# Mutational analysis of a nanobody against a peptidase S9 protein

The target was the peptidase S9 prolyl oligopeptidase catalytic domain-containing protein.

Target sequence: MELQIVRRLMPLSQDQWSTTYGPAGDGPFPAVMVLHGSEGPWSGWSHRNAVILAAHGFLAFPFSYSEGGNAWNAGHIRDCPLDRGVEALAALRAFNFSQSRVGVYGVSRGAEYALLMATLMAREGMSGLPDALAAHSPPDSICAAFDSRMYRDVGEADWRAWDAAERAWTWRGTHEGLLPTTPIEIEQYAGPLMLSHGTADTVWTVDMTRRLEQRLVDHGRNPSVHYYQGEDHIPRSVAENDHHQHLLAFFSEHLTDSALV

Starting nanobody, numbered sequentially: DVQLVESGGGVVQPGGSLRLSCVASGYDVDDMEMGWYRQAPGKEREKVAHIGFLDFTKYADSAKGRFTISRDESKNTVYLQMNSLRPEDTAAYYCRAFPISIDRAYWGQGTLVTVSS

Co-folded model of the target and the binder:
């Protein structure tokens, strides 16, 4: 059998389209929205993750929630509307190549985005929540804005990519309830949840995911949790293979025909 | 630690070509975004070319059509092929890396390019 991955343009709004990756053929396919971290949408990392999902039978949608975020066309994670993620997820669910169940996969700041979006949707009793949610290297509390546009020299001791005085996220046009250090109340989301973290993460300590796991257990949830011994912020080599296996198994279990799961 | 060593600079006449190399150690070039920057005397450092994951590339307007960034994972090296060089391309050229697992950038020491008649 010949495996083909194709790109499809999906309507995101009236006059906007976005790239998806998926298997050849008419589908529909189980679908996943992929959320980038501070490396941003133009680094290609979220597209790489989308291609890996597509190679395993998923329609994968790398959603750009910020203007930039690579070393070249860096932008801010500042005042990024979580509402846009809700709209993007609805667009993915409505896409004619997508099955009705859709998942969300976020990494780093994208994991924060995914957890916050799902928490807020659940708290407000909204429909259209992710049918499964995976977060790699998430924080357990809301983080401040990030500015990857700042020029940065090697060895600059006081350089910071984070600005504690600025806000990363909005919901319904406001920062209310989204101040840095506010705990992420992910237990509000009752759907399938996977968390993962490298134990030697130098950007966000593994204790953040340990605290999220404990919070979920304390509230009667049963997340699927994976720790990668000795790995930093992003798993590499063999650990990356393990991570992909867990991720694919998780989405296969929860996004395919529920009668056969 | 990531370390970057540039080479390939030199003196060339207008219209000439040079190929810059940036050899990385301590991290695979396939797990990093990489870029080339330059700084002319008395000017601020400016971006020239960038290569991301899945070989997503971008170029400054001044470089488009003349410069090509590429990588060779077997040599853990990123290249900048510079064609149709002009005197205004005279600068120190620096390689910059952003490893995906580390939220910071690394610079090489630079290599000097001089374009003069």
């Amino acid at each position: 059998m010949e495996l083909q991955i194709v790109r499809r343009l999906m309507p995101l709004s009236q006059d906007q389209w976005s790239t998806t990756y998926g298997p050849a053929g008419d589908g529909p396919f189980p679908a996943v929205m992929v959320l980038h971290g501070s490396e941003g949408p133009w680094s290609g990392w979220s597209h790489r993750n989308a291609v890996i999902l597509a190679a395993h039978g998923f329609l994968a949608f790398p959603f750009s929630y910020s203007e930039g975020g690579n070393a070249w066309n860096a932008g801010h994670i500042r005042d990024c509307p979580l509402d846009r993620g809700v709209e993007a997820l609805a667009a993915l669910r409505a896409f004619n190549f997508s099955q009705s169940r859709v998942g969300v996969y976020g990494v780093s700041r994208g994991a924060e985005y995914a957890l916050l979006m799902a928490t807020l949707m659940a708290r407000e009793g909204m429909s259209g929540l992710p049918d499964a949610l995976a977060a790699h290297s998430p924080p357990d509390s809301i983080c401040a804005a990030f500015d990857s546009r700042m020029y940065r020299d090697v060895g600059e001791a006081d350089w910071r990519a984070w600005d504690a005085a600025e806000r990363a996220w909005t919901w319904r046009g406001t920062h209310e309830g989204l101040l840095p250090t506010t705990p992420i109340e992910i237990e509000q989301y009752a759907g399938p949840l996977m968390l993962s973290h490298g134990t030697a993460d130098t950007v966000w300590t593994v204790d953040m995911t340990r605290r999220l796991e404990q919070r979920l257990v304390d509230h009667g949830r049963n997340p699927s949790v994976h720790y990668y011994q000795g790995e930093d912020h992003i798993p590499r080599s063999v650990a990356e293979n393990d991570h992909h296996q867990h991720l694919l198994a998780f989405f296969s279990e929860h996004l395919t025909d529920s009668a056969l799961v | 630690d990531v370390q970057l060593v540039e080479s390939g600079g030199g003196v060339v006449q207008p219209g000439g070509s040079l190929r810059l190399s940036c050899v990385a150690s301590g991290y695979d070039v396939d797990d990093m975004e990489m870029g080339w920057y330059r700084q002319a005397p008395g000017k601020e450092r400016e971006k020239v070319a960038h290569i991301g994951f899945l070989d997503f590339t971008k170029y400054a307007d001044s470089a488009k059509g003349r410069f090509t960034i590429s990588r060779d994972e077997s040599k853990n090296t990123v290249y900048l092929q510079m064609n149709s060089l002009r005197p205004e391309d005279t600068a120190a050229y620096y390689c910059r890396a952003f490893p995906i697992s580390i939220d910071r950038a690394y610079w090489g020491q630079g290599t000097l390019v001089t374009v003069s008649s």

All structures and binding effects described here were computed, and none was measured.

## Trial 1. I102L

I102L altered a CDR3 residue that only grazed target Asp232. The variant looked like neither a better nor a worse predicted binder than the starting design, which remained the reference. Leucine made the same marginal contact, suggesting that side-chain branching mattered little here.

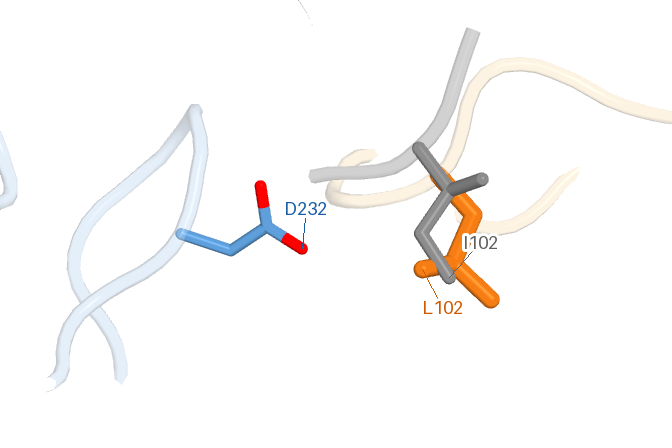
I102L beside target Asp232, with the old side chain in gray, the new one in orange and the target in blue. Each close-up shows one of several predicted models, with close polar atoms joined by dashes; the discussion ignores those that don't recur across predictions.

## Trial 2. F53T

F53T replaced a CDR2 phenylalanine that lay against target Ser43, Gly44 and Trp45 and shared a backbone-to-backbone hydrogen bond with Ser43. With this mutation, binding was predicted to be far poorer. No reliable complex emerged. Threonine could in principle retain the backbone bond, so lost aromatic surface was the likelier cause.

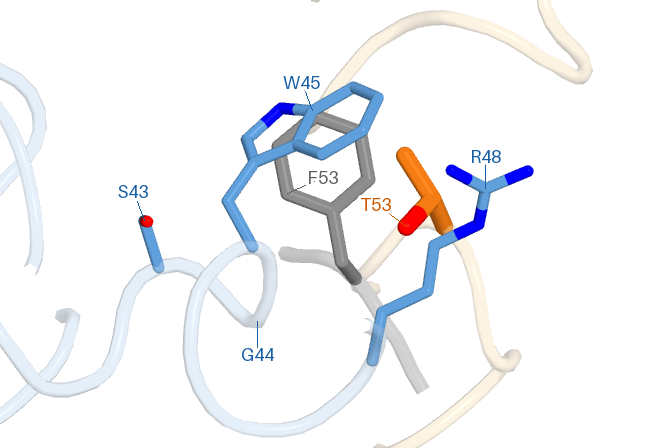
F53T with target Ser43, Gly44, Trp45 and Arg48.

## Trial 3. I100E

I100E changed the CDR3 isoleucine contacting target Trp45 and Ile234. Its computed effect on binding was strongly detrimental. The nanobody could not be placed with confidence, plausibly because a carboxylate is costly to desolvate between hydrophobic side chains.

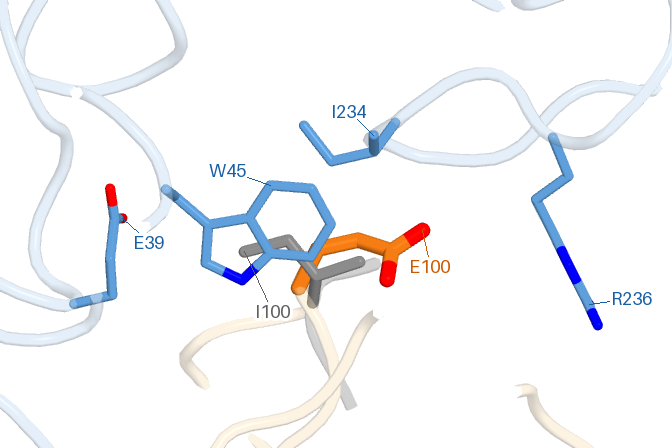
I100E with target Glu39, Trp45, Ile234 and Arg236.

## Trial 4. H50F/Y59W

H50F/Y59W altered two CDR2 residues: His50 rested against target Ala71 and Trp72, while Tyr59 scarcely reached Trp72. The variant looked like a far worse predicted binder than the reference. Its binding mode was unresolved. Either larger ring may have crowded the region around target Trp72.

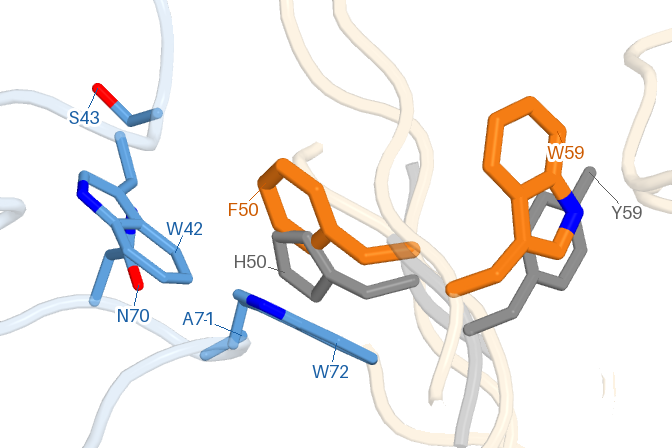
H50F/Y59W with target Trp42, Ala71 and Trp72.

## Trial 5. F56W

F56W exchanged the CDR2 ring that met target Trp42, Gly44 and His47. With tryptophan there, binding was expected to be much poorer. No dependable pose was obtained, and the indole may have been too bulky for this patch.

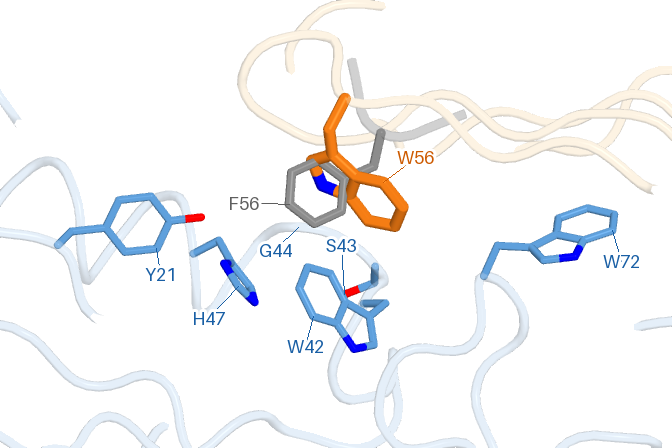
F56W with target Tyr21, Trp42, Gly44 and His47.

## Trial 6. L54Q/S101H

L54Q/S101H replaced CDR2 Leu54, which contacted target His47 and Arg48, and CDR3 Ser101, which brushed target Thr202, Asp232, His233 and Ile234. The modelled effect was strongly detrimental. New contacts could not be assigned. Lost nonpolar packing at position 54 or added bulk at 101 could have been responsible.

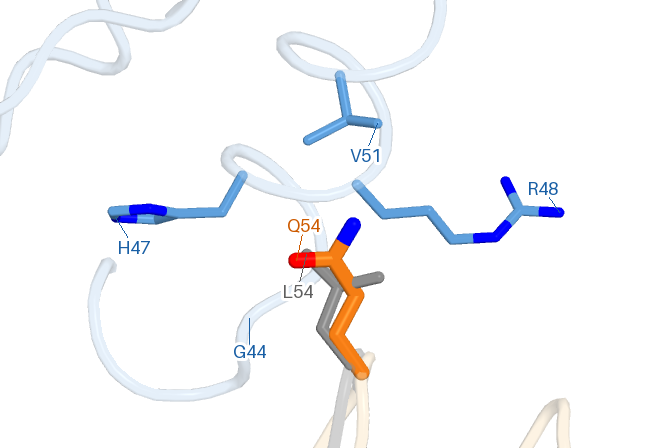
L54Q laid onto the earlier design's pose, with target Gly44, His47, Arg48 and Val51.

## Trial 7. R96H/D103Y

R96H/D103Y changed two CDR3 residues: Arg96 grazed target Arg152, and Asp103 lay against target Val203. The variant looked like a better predicted binder and became the reference. His96 hydrogen-bonded to the backbone of target Arg152. Tyr103 hydrogen-bonded to target Ser38 and Ser108 and nestled among Ser38, Tyr151, Val203 and His233. Tyrosine probably supplied both packing surface and a well-placed hydroxyl, while histidine may have eased repulsion between the arginines. Neither mutation was tested alone.

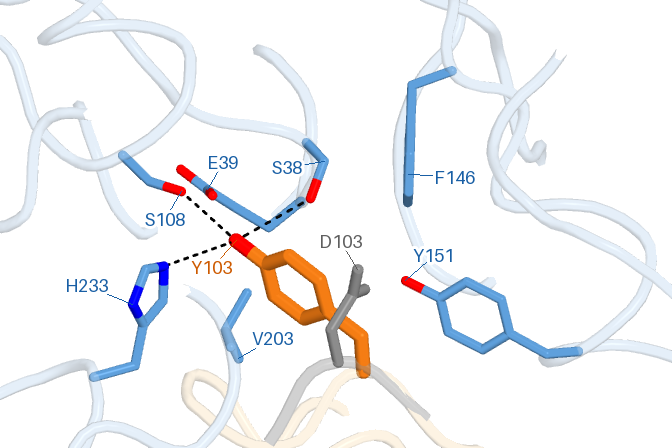
D103Y with target Ser38, Ser108, Tyr151, Val203 and His233.

## Trial 8. E33R/F53H

E33R/F53H replaced CDR1 Glu33, which touched target Ser43, Asn70 and Ala71 and hydrogen-bonded to the Ala71 backbone, and binder Phe53, which covered target Ser43 to Trp45. With both mutations, binding was predicted to be far poorer. No convincing pose resulted. Loss of the phenyl ring may have sufficed, as with F53T, although arginine could also have contributed.

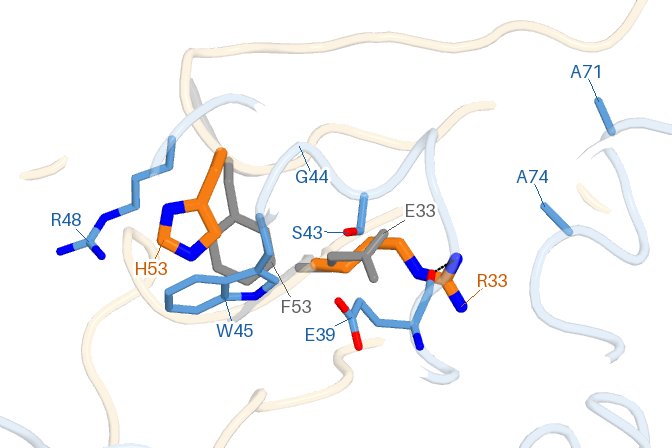
E33R/F53H with target Ser43, Gly44, Trp45 and Ala71.

## Trial 9. E33R/A105D

E33R/A105D combined the same change beside target Ser43, Asn70 and Ala71 with replacement of CDR3 Ala105, which contacted target Arg152. The computed effect was severely detrimental. The complex was too uncertain to show whether Asp105 paired with Arg152. The recurrence of E33R suggested, without proving, that a long cationic side chain fitted poorly at position 33.

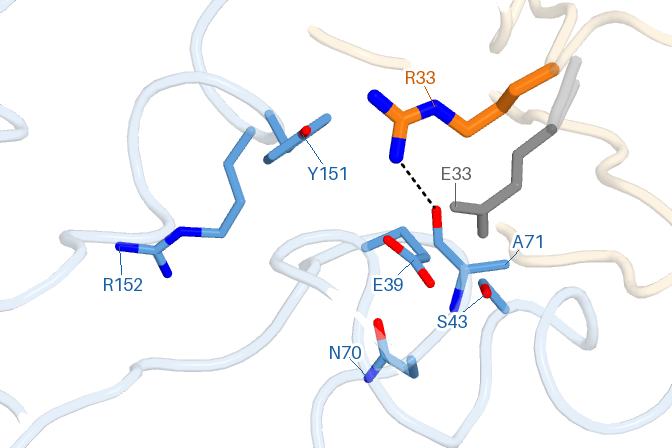
E33R with target Ser43, Asn70, Ala71 and Arg152.

## Trial 10. H50I/A105M

H50I/A105M altered binder His50, against target Ala71 and Trp72, and binder Ala105, against target Arg152. The variant looked like a worse predicted binder than the reference. Ile50 retained only Trp72, Met105 met target Tyr151 instead of Arg152, and binder Tyr103 gained contact with target Trp159. The new packing apparently did not compensate for what was lost.

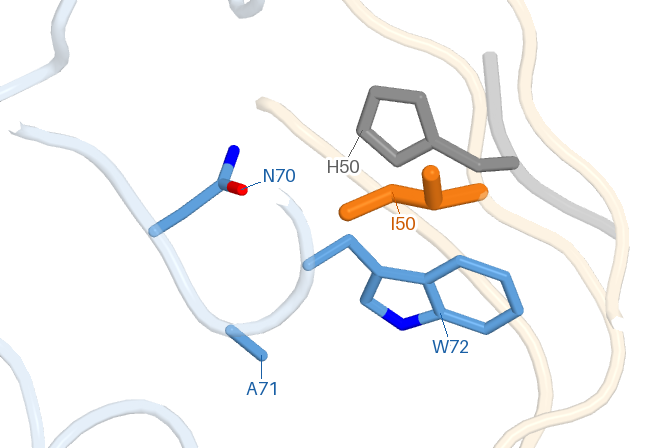
H50I with target Asn70, Ala71 and Trp72.

## Trial 11. H50V/L54R

H50V/L54R changed the CDR2 residues contacting target Ala71 and Trp72, and His47 and Arg48, respectively. With this pair, binding was expected to be much poorer. The interface could not be modelled reliably. Valine may have been too short, or the new arginine may have been repelled by target Arg48.

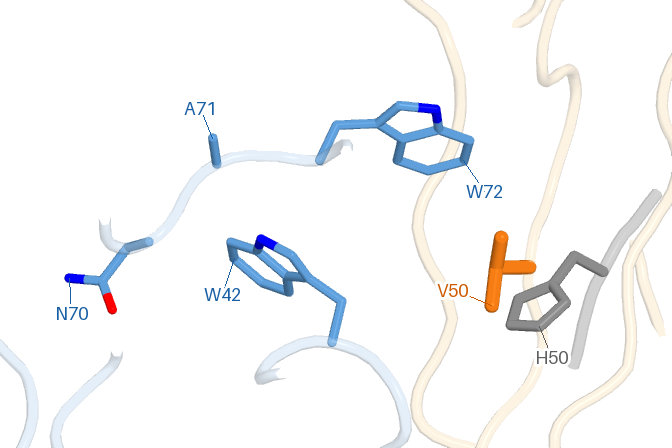
H50V with target Trp42, Asn70, Ala71 and Trp72.

## Trial 12. Y27F/F98H

Y27F/F98H replaced CDR1 Tyr27, which leaned on target Arg236, and CDR3 Phe98, which contacted target Tyr151 and Arg152. The predicted effect was strongly detrimental. No trustworthy structure was available to explain it. Histidine may have packed less well than phenylalanine, but loss of the tyrosine hydroxyl could also have mattered.

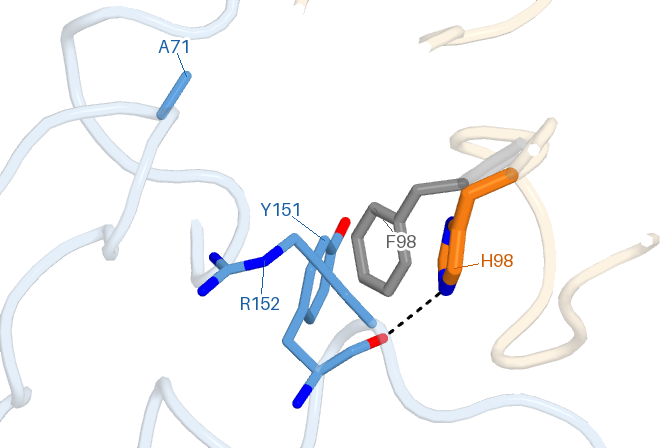
F98H with target Ala71, Tyr151 and Arg152.

## Trial 13. F56T

F56T substituted the binder ring lying against target Trp42, Gly44 and His47. The variant looked like a far worse predicted binder than the reference. Its placement was uncertain. Threonine probably offered too little hydrophobic surface for this partly aromatic patch.

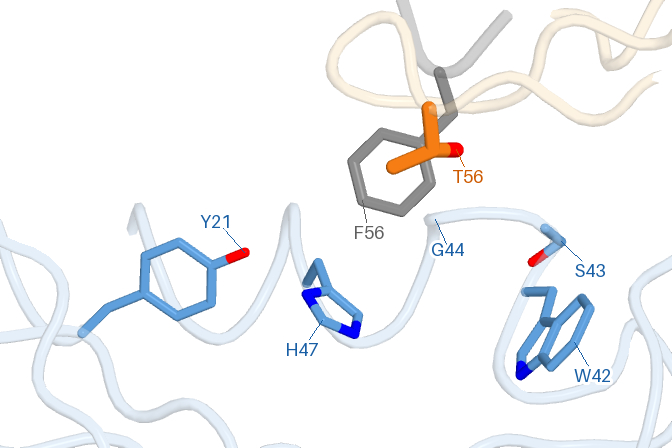
F56T with target Trp42, Gly44 and His47.

## Trial 14. Y27R/F56L

Y27R/F56L changed binder Tyr27, next to target Arg236, and binder Phe56, on target Trp42, Gly44 and His47. With these mutations, binding was predicted to be poorer. Arg27 sat near the like-charged Arg236, Leu56 only skimmed Gly44, and binder Ile100 lost contact with target Ile234. Both repulsion and reduced packing could have contributed.

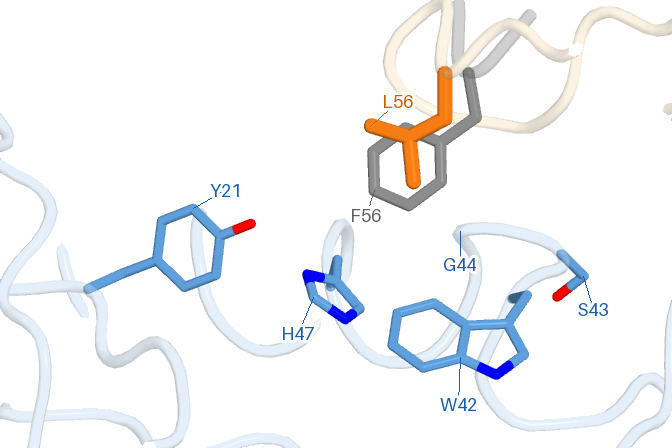
F56L with target Trp42, Gly44 and His47.

## Trial 15. E33I

E33I replaced the binder glutamate that contacted target Ser43, Asn70 and Ala71 and hydrogen-bonded to the Ala71 backbone. Its computed effect was favorable, and the variant became the reference. Ile33 touched only Ser43. Elsewhere, binder His50 gained a hydrogen bond to the target Trp42 backbone, Phe53 reached target Arg48, and Ser101 formed a backbone-to-backbone bond with target Ile234. Binder Lys47 lost its bond to the target Trp72 backbone, while His50 and Ile100 parted from target Ala71 and Ile234, respectively. A compact, uncharged residue may have lowered the desolvation cost and let the interface resettle.

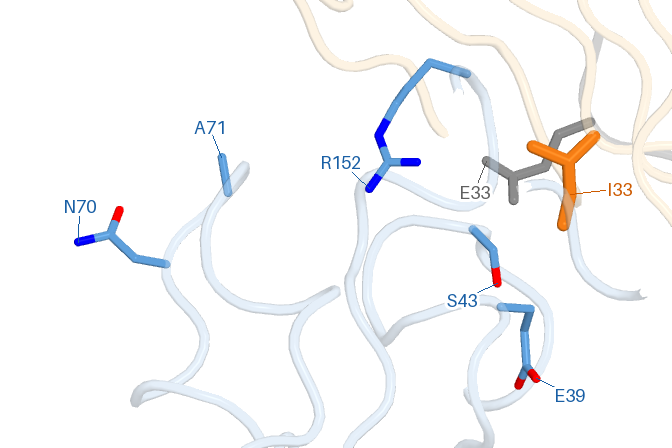
E33I with target Glu39, Ser43, Asn70 and Ala71.

## Trial 16. F56I

F56I altered the binder phenylalanine still contacting target Trp42, Gly44 and His47. The variant looked comparable to the reference in predicted binding and was not carried forward. Ile56 preserved those contacts, and framework Tyr37 gained one with target Trp72. A suitable hydrophobic shape thus seemed sufficient without aromaticity, at least alongside Ile33.

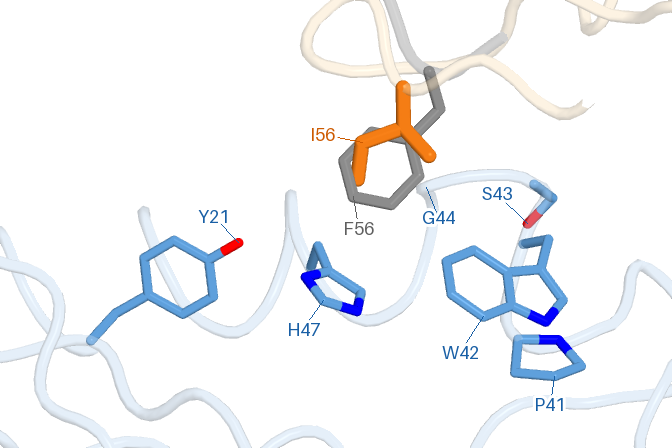
F56I with target Pro41, Trp42, Gly44 and His47.

## Final design and target preferences

The best design carried E33I/R96H/D103Y. It had a confidently modelled interface and was predicted to bind far better than the starting nanobody.

Final sequence: DVQLVESGGGVVQPGGSLRLSCVASGYDVDDMIMGWYRQAPGKEREKVAHIGFLDFTKYADSAKGRFTISRDESKNTVYLQMNSLRPEDTAAYYCHAFPISIYRAYWGQGTLVTVSS

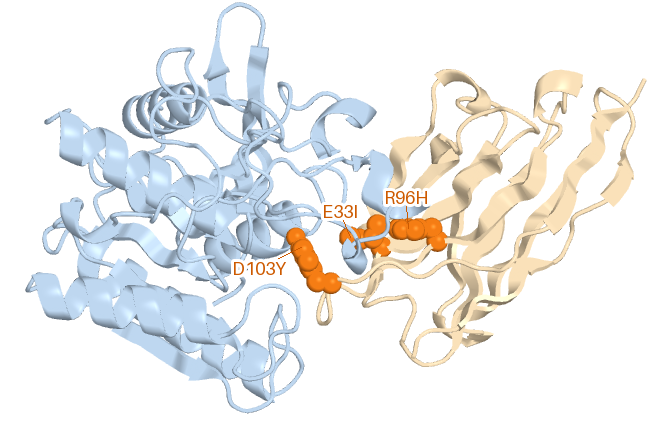
The final complex, with the target pale blue, the binder pale orange and side chains differing from the start as orange spheres.

The predictions favored a hydrophobic CDR2 face against target Trp42 to Arg48: phenylalanine at binder position 53, phenylalanine or isoleucine at 56, and probably leucine at 54. They also favored isoleucine over glutamate at 33 and 100, beside target Ser43 and Trp45, respectively. In CDR3, they preferred His96 together with Tyr103, whose ring lay against target Val203 and His233 and which hydrogen-bonded to target Ser38 and Glu39 in the final model. Retaining binder Tyr27, His50, Phe98, Ser101 and Ala105 was supported only by paired mutations.

The predictions disfavored threonine at 53 or 56, tryptophan at 56 and, again only in pairs, arginine at 27, 33 or 54. Overall, they favored closely fitted nonpolar side chains, with polar groups placed where the target offered hydrogen-bonding partners.